User: The target is a gluconate 2-dehydrogenase subunit 3 family protein from Chloroflexota.

Target sequence: MKTLSKTNSDTLAVIADLIIPREGTLPSPTDINIVEHIDDSISRTPRLIRLFVEGLKDIEGKDFLILKEKEQIDFLEKYESSHNLFFNELIRHTYNGYYTNPMVIKAIGMTGLPPQPTGYDLEQGENFKLLEKVRDRGQIWRNP

Starting minibinder sequence: SDEELRELAEEFLKEFEEEIEEFPDDEDAPVFERLLEDFGVDDLLKIFKAILRRSPFVSKSTLIKTFRELFKLLLKKLADEEIRSR

Predicted complex (target, then binder):
Amino acid sequence: MKTLSKTNSDTLAVIADLIIPREGTLPSPTDINIVEHIDDSISRTPRLIRLFVEGLKDIEGKDFLILKEKEQIDFLEKYESSHNLFFNELIRHTYNGYYTNPMVIKAIGMTGLPPQPTGYDLEQGENFKLLEKVRDRGQIWRNP
Amino acid sequence: SDEELRELAEEFLKEFEEEIEEFPDDEDAPVFERLLEDFGVDDLLKIFKAILRRSPFVSKSTLIKTFRELFKLLLKKLADEEIRSR
């Protein structure tokens, strides 16, 4: 780690996994080394380093890690309101690291299903169903 | 709720379409528009739904702001791959 202490890293790992819990075949942020990504992404910006170090230290000082999962979630809901600036950056960096990860993109079906000629034959009927609902609300497209 | 998720997705898509129209001379704008029409909508709905479902304790306004930045990053990444694959 370049900037985060071990305790900072442990706390951030727990928070990230609460923000994006493991679901079916979808990995958790910890499964894809989210803490290392975040540490690297903030390492060149002193304001972000301070924001993350001070924010994580504050959370640690309130005994966050010994709370039960439900209590941790309640804590974070309150923390969003009281520490909006840090919480927004926490969410932003966690999401950017997670949803740009190749494993995650493939698991969600963005790159593993693209219109490559050889893999192209699939679920358009189901996708059209979702698309039709969006179109009907907008009334932007004409009916075929 | 599913209705709330669909409303958020529609608002996001509308805001992003307006942003693309604001920069019509961008050489990448036609690629972004094509990705939005062909793949972006379905994939975006999948990611958008995943974000909203998997982060139930984060406020809607925070998720929308975060997703807007993430979406631009994902589209740029996909657009770069599409351009190079030509």

All structures and binding effects discussed here are computed predictions rather than measurements.

What does L78I do to the binder?

Reply: Predicted binding is about the same. Leu78, in the binder's fourth helix, only grazes the target's Met110. Isoleucine, which branches closer to the backbone, makes no lasting contact, and the binder repositions. So marginal a contact seems to contribute little, and the starting design remains the baseline.

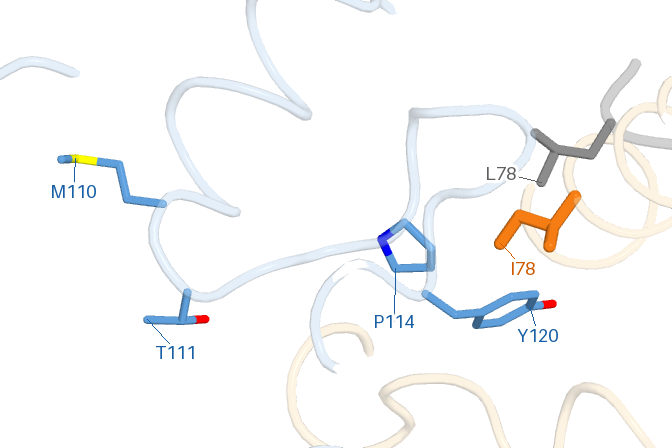
L78I near the target's Met110, Thr111, Pro114 and Tyr120, with the old side chain gray, the new one orange and target residues blue. Throughout, dashed lines are the polar contacts of just the one model drawn; the text follows the consensus of the predictions, so the two can differ.

User: What about T66N, in the same helix?

Reply: This edit is predicted to strengthen binding. Thr66 rests against the target's Ile91 and Tyr95. As the binder resettles, Asn66 keeps Tyr95 but exchanges Ile91 for Arg92. Asparagine's amide reaches farther than threonine's hydroxyl and may better suit this partly polar stretch of target helix. The mutant becomes the baseline.

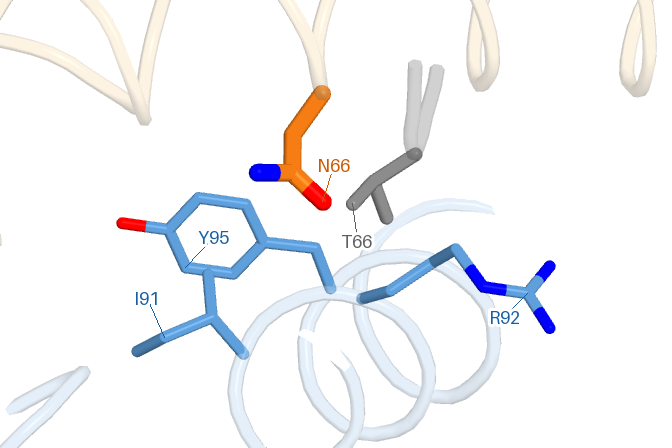
T66N beside the target's Ile91, Arg92 and Tyr95.

User: How does K65A compare with that baseline?

Reply: Predicted affinity holds level. Neither lysine nor alanine engages the target from this fourth-helix position. In an adjusted pose, the binder's Glu19 meets the target's Val134 and its Lys72 meets Trp141, while its Arg54 stops leaning on Glu23. The lysine's charge appears dispensable, but the edit is not kept.

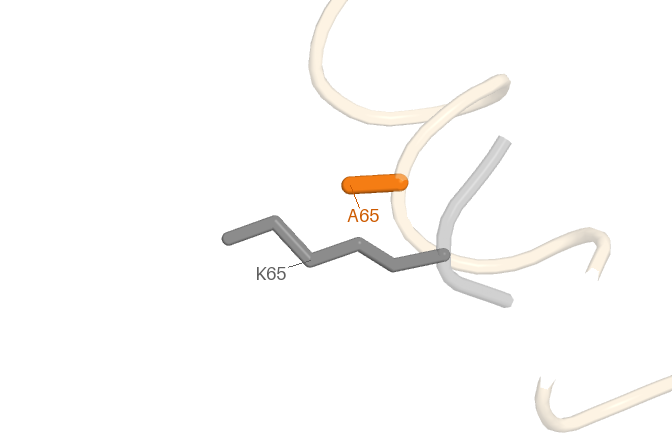
K65A, with the old binder overlaid on the new pose and no target residue near enough to show.

User: And L74Q?

Reply: Predicted binding is weaker, and the complex cannot be modelled with confidence. Leu74, on the fourth helix, nestles against the target's Thr100 and Ile105. Glutamine brings a polar amide to a largely nonpolar patch, which plausibly explains the decline, although its contacts are too uncertain to describe. Leucine stays.

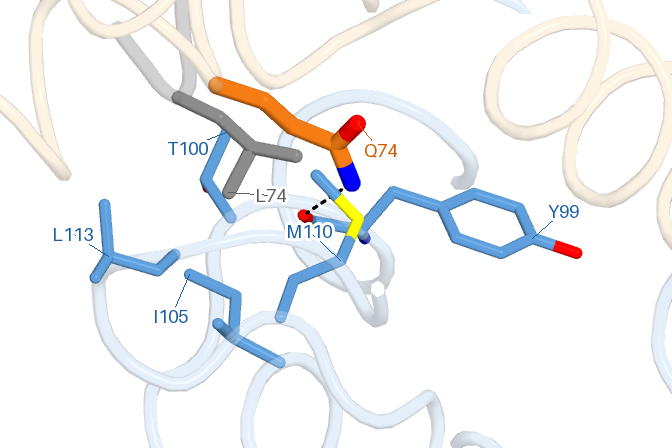
L74Q among the target's Tyr99, Thr100, Ile105, Met110 and Leu113.

User: What happens when E33K reverses a charge?

Reply: No appreciable change in affinity is expected. Position 33, in the binder's second helix, has no regular target partner with either charge. The binder moves, its Phe39 and Ile47 leaving the target's Met110 and its Leu74 leaving Thr100, apparently at little net cost. The baseline keeps Glu33.

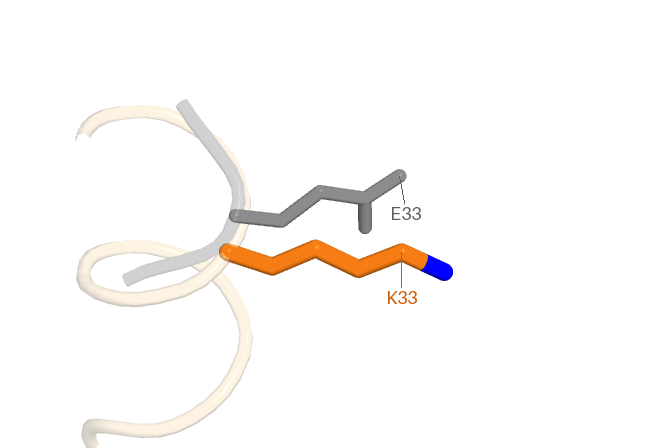
E33K, with the old binder superimposed on the new pose and no target residue in range.

User: What is the effect of I47F?

Reply: Predicted affinity rises. Ile47, in the third helix, touches the target's Met110, whereas Phe47 lies against Tyr99 and Ile108. The larger aromatic ring probably covers this hydrophobic surface more fully. The pose adjusts and the binder's Leu74 parts from the target's Thr100, suggesting that this particular contact is expendable. I47F joins T66N in the baseline.

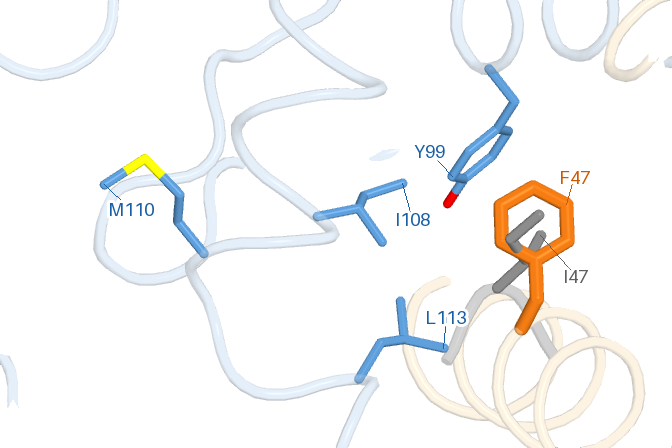
I47F with the target's Tyr99, Ile108, Met110 and Leu113.

User: How does R53K fare?

Reply: The predicted effect is neutral. Arg53, also in the third helix, forms a salt bridge with the target's Glu23. The shorter lysine keeps the positive charge but not the bridge, and the binder's Val58 slips off the target's Phe87 as the pose changes. The bridge may be worth little because water competes for such charged groups. Arg53 is retained.

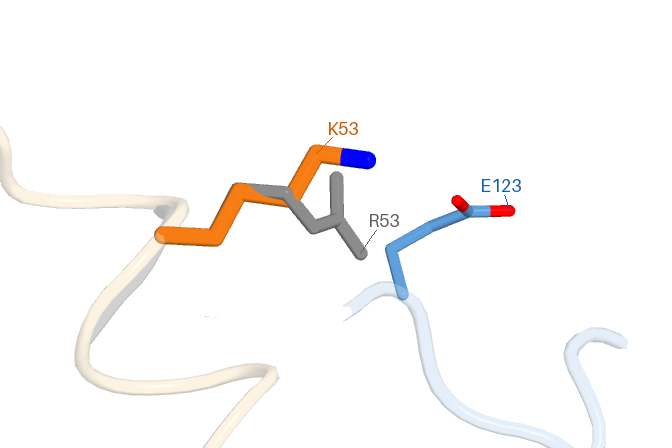
R53K and the target's Glu123, with the old binder laid over the new pose.

User: What about F12L, in the first helix?

Reply: It is expected to enhance affinity. Neither Phe12 nor Leu12 has a persistent target contact. The binder sits differently, giving up its Val58 contact with the target's Phe87 and its Glu69 hydrogen bond to Asn96, so the contacts do not explain the gain. Leucine might fit better between the binder's own helices, but that is conjecture. F12L is carried forward with T66N and I47F.

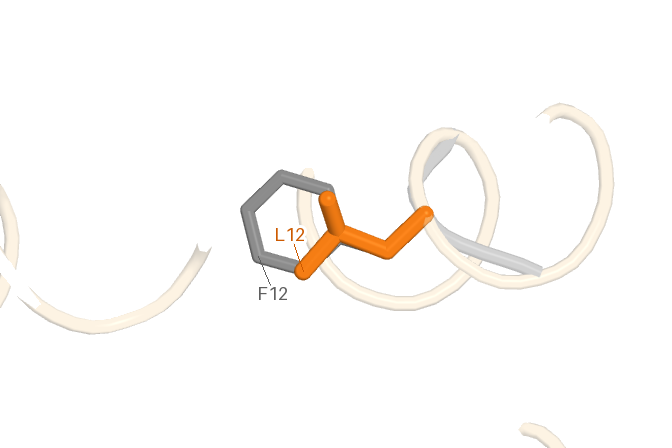
F12L, with the old binder overlaid on the new pose and no target residue close by.

User: What does D28A do?

Reply: Predicted binding is much weaker. Asp28, in the second helix, makes no stable contact with the target, and neither does alanine. The altered pose even restores the hydrogen bond from the binder's Glu69 to the target's Asn96. Aspartate often stabilizes the start of a helix, so the cost may arise within the binder. The edit is dropped.

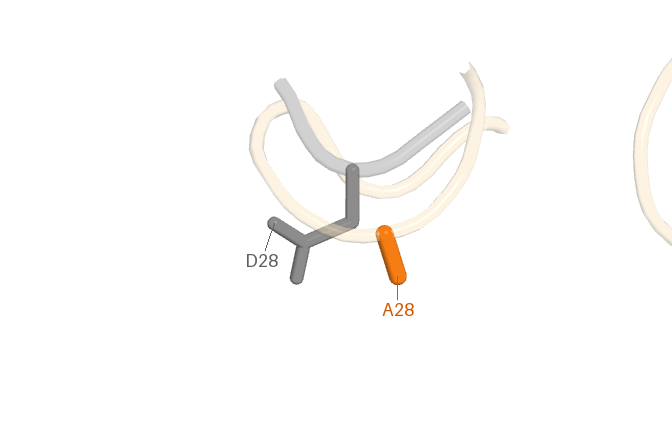
D28A, with the old binder superimposed on the new pose and no target residue near enough to draw.

User: And V58I?

Reply: Predicted affinity is essentially unchanged. Val58, in the loop between the third and fourth helices, sits against the target's Ile19 and Ile91. Isoleucine keeps both and reaches Phe87. With the accompanying movement, the binder's Glu22 forms a salt bridge to the target's Arg137, which its Phe23 also touches. The site seems to accept either branched hydrophobic residue, yet the added contacts bring no clear benefit. Val58 stays.

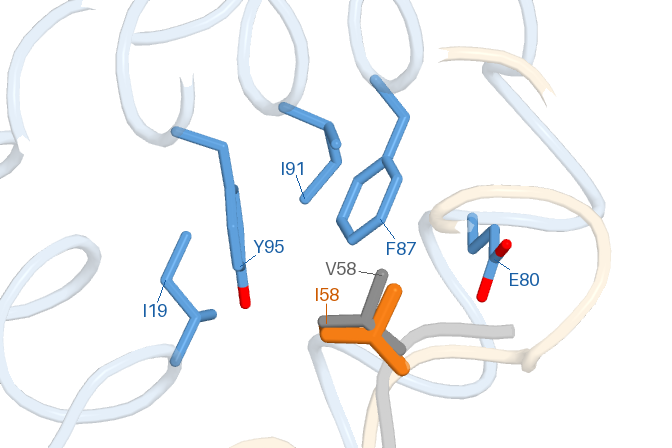
V58I surrounded by the target's Ile19, Glu80, Phe87, Ile91 and Tyr95.

User: How does E10I turn out?

Reply: Predicted affinity falls sharply. Glu10, in the first helix, does not engage the target, and isoleucine merely brushes its Leu130. In the changed pose, the binder's Arg54 gains a salt bridge to the target's Glu23 but loses Ile20. The binder's Val58 also leaves the target's Ile19, and the hydrogen bond that Asn66 makes to the target's Asn96 in the baseline breaks. A glancing hydrophobic contact probably cannot repay this disturbance of the central interface, and Glu10 is kept.

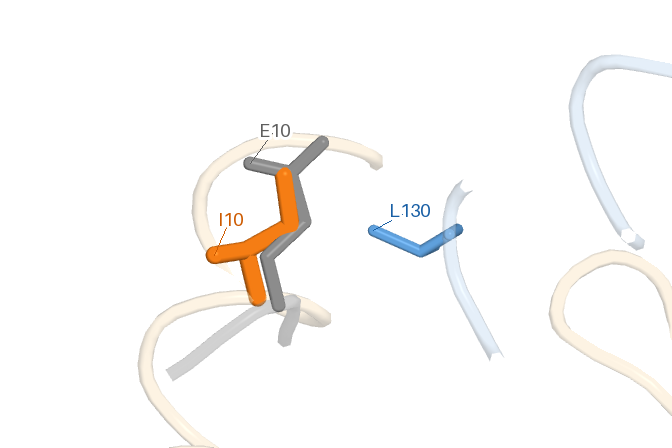
E10I near the target's Leu130, with the old binder laid over the new pose.

User: What about D26E?

Reply: The predicted effect is negative. Position 26 lies in the loop before the second helix, and neither acid holds on to the target. The binder shifts and its Glu69 bonds to the target's Asn96, which does not account for a decline. Since the charge is conserved, the shorter aspartate may suit the loop's shape better. It remains in the baseline.

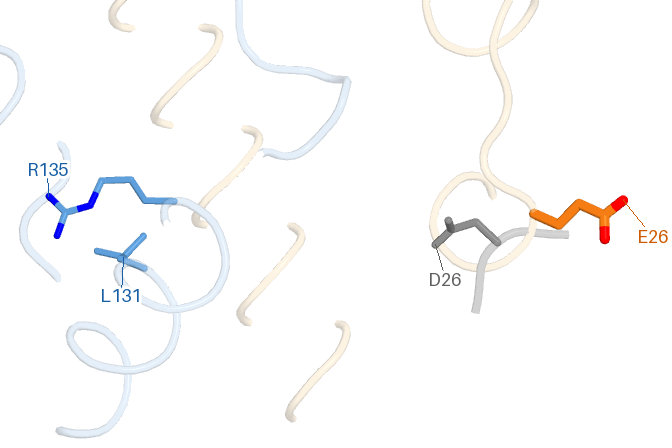
D26E near the target's Leu131 and Arg135.

User: What does F39I change?

Reply: Predicted binding is neither stronger nor weaker. Phe39, in the loop after the second helix, leans on the target's Met110. The smaller isoleucine loses that contact, while the binder's Glu69 picks up the target's Asn96 in a readjusted pose. The ring appears not to be essential here, though the baseline keeps it.

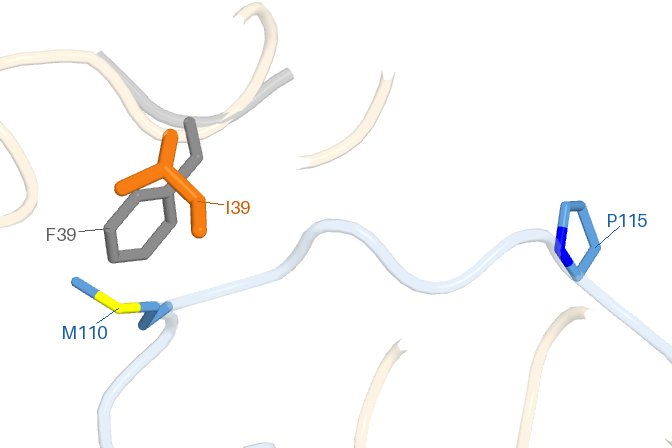
F39I beside the target's Met110 and Pro115.

User: And E17P?

Reply: This edit is predicted to weaken binding greatly. Neither residue contacts the target from this spot in the first helix. The pose changes and the binder's Glu69 again bonds to the target's Asn96, so the contacts offer no explanation. Proline lacks the backbone amide hydrogen that helical bonding needs and probably distorts the helix. It is not adopted.

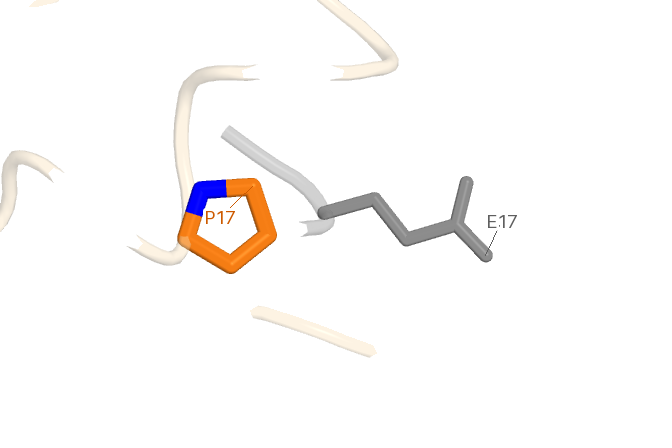
E17P, with the old binder overlaid on the new pose and no target residue in range.

User: What comes of K72S?

Reply: Predicted affinity stays much as it is. In this baseline Lys72, on the fourth helix, has no lasting target partner, and serine finds none as the binder resettles. The bond from the binder's Glu69 to the target's Asn96 appears once more. Because it accompanies both neutral and unfavorable edits, it is a poor guide to the outcome. Lys72 stays.

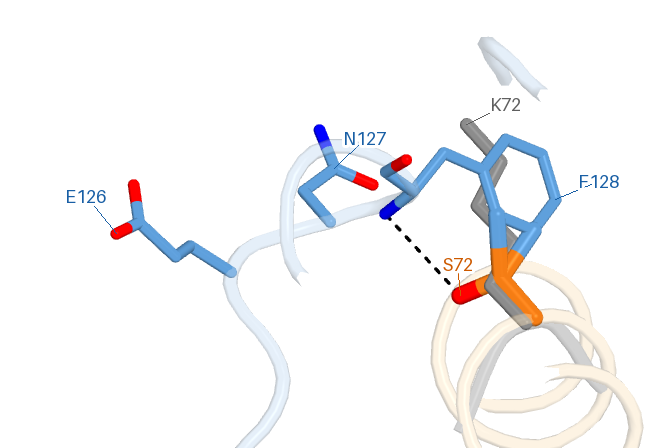
K72S near the target's Glu126, Asn127 and Phe128.

User: How about E22P?

Reply: It is expected to reduce affinity. Neither Glu22 nor proline engages the target from the first helix. As the binder moves, its Pro56, Val58 and Glu69 gain contacts with the target's Pro21, Phe87 and Asn96, respectively. However, its Ser55 loses a hydrogen bond to the backbone of the target's Ile19. That loss, or strain from a proline in the helix, may outweigh the gains. The baseline is unchanged.

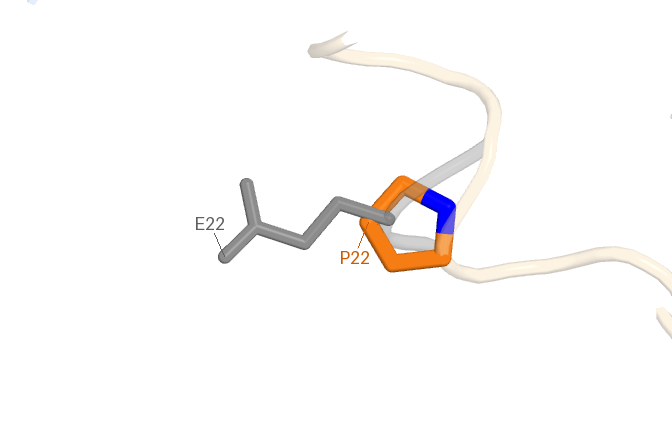
E22P, with the old binder superimposed on the new pose and no target residue nearby.

User: What does E18F do?

Reply: Predicted binding is weaker. Phenylalanine, like the glutamate it replaces in the first helix, finds no consistent target partner. A change of pose brings the binder's Phe39 to the target's Pro114 and its Glu69 to Asn96, leaving the decline unexplained. A bulky nonpolar ring may be poorly accommodated at this formerly charged site. Glu18 is kept.

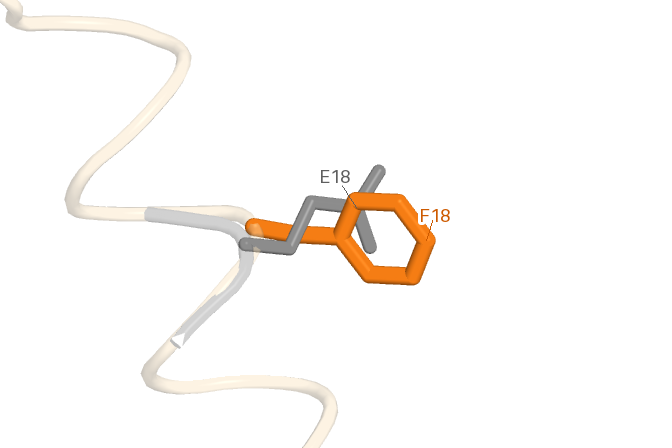
E18F, with the old binder laid over the new pose and no target residue close enough to show.

User: Which design is best overall?

Reply: The one carrying F12L + I47F + T66N. Its predicted binding is much stronger than the starting design's, and its interface is modelled with confidence.

Final sequence: SDEELRELAEELLKEFEEEIEEFPDDEDAPVFERLLEDFGVDDLLKFFKAILRRSPFVSKSTLIKNFRELFKLLLKKLADEEIRSR

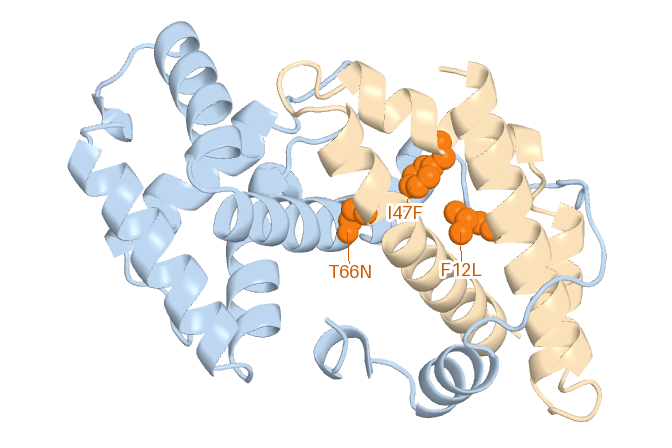
The final complex, with the target pale blue, the binder pale orange and the side chains changed from the start as orange spheres.

User: What does this target want from a binder?

Reply: The predictions favor broad hydrophobic coverage, supported by well-placed polar groups. At binder position 47, phenylalanine is preferred to isoleucine, and in the final design it meets the target's Tyr99, Ile108 and Met110. The binder's Ile51, Leu63 and Leu70 together cover the target's Tyr95 and Tyr99. Position 74 favors leucine over polar glutamine beside the target's Ile105, while position 58 accepts valine or isoleucine against Ile19 and Ile91. The binder's Phe57 lies among the target's Leu18, Ile19, Ile73 and Leu76, and its Phe32 against Leu130, Leu131 and Val134.

Among polar residues, asparagine is favored over threonine at binder position 66, where it ends up touching the target's Arg92 and hydrogen-bonding to Asn96. The binder's Arg54 bonds to the target's Tyr98 and the backbone of Pro21 and Pro27, its Ser55 to Tyr95 and the Ile19 backbone, and its Ser59 and Thr62 to Glu80. Its Glu69 pairs with the target's Arg92. Of all these positions, only 47, 58, 66 and 74 are varied here, so the others' importance is inferred from structure alone.

Away from the interface, the predictions favor leucine at binder position 12 and keeping Glu10, Glu18, Asp26 and Asp28. They argue against proline in the first helix, and against replacing its glutamates with hydrophobic residues that find little or no target surface to cover.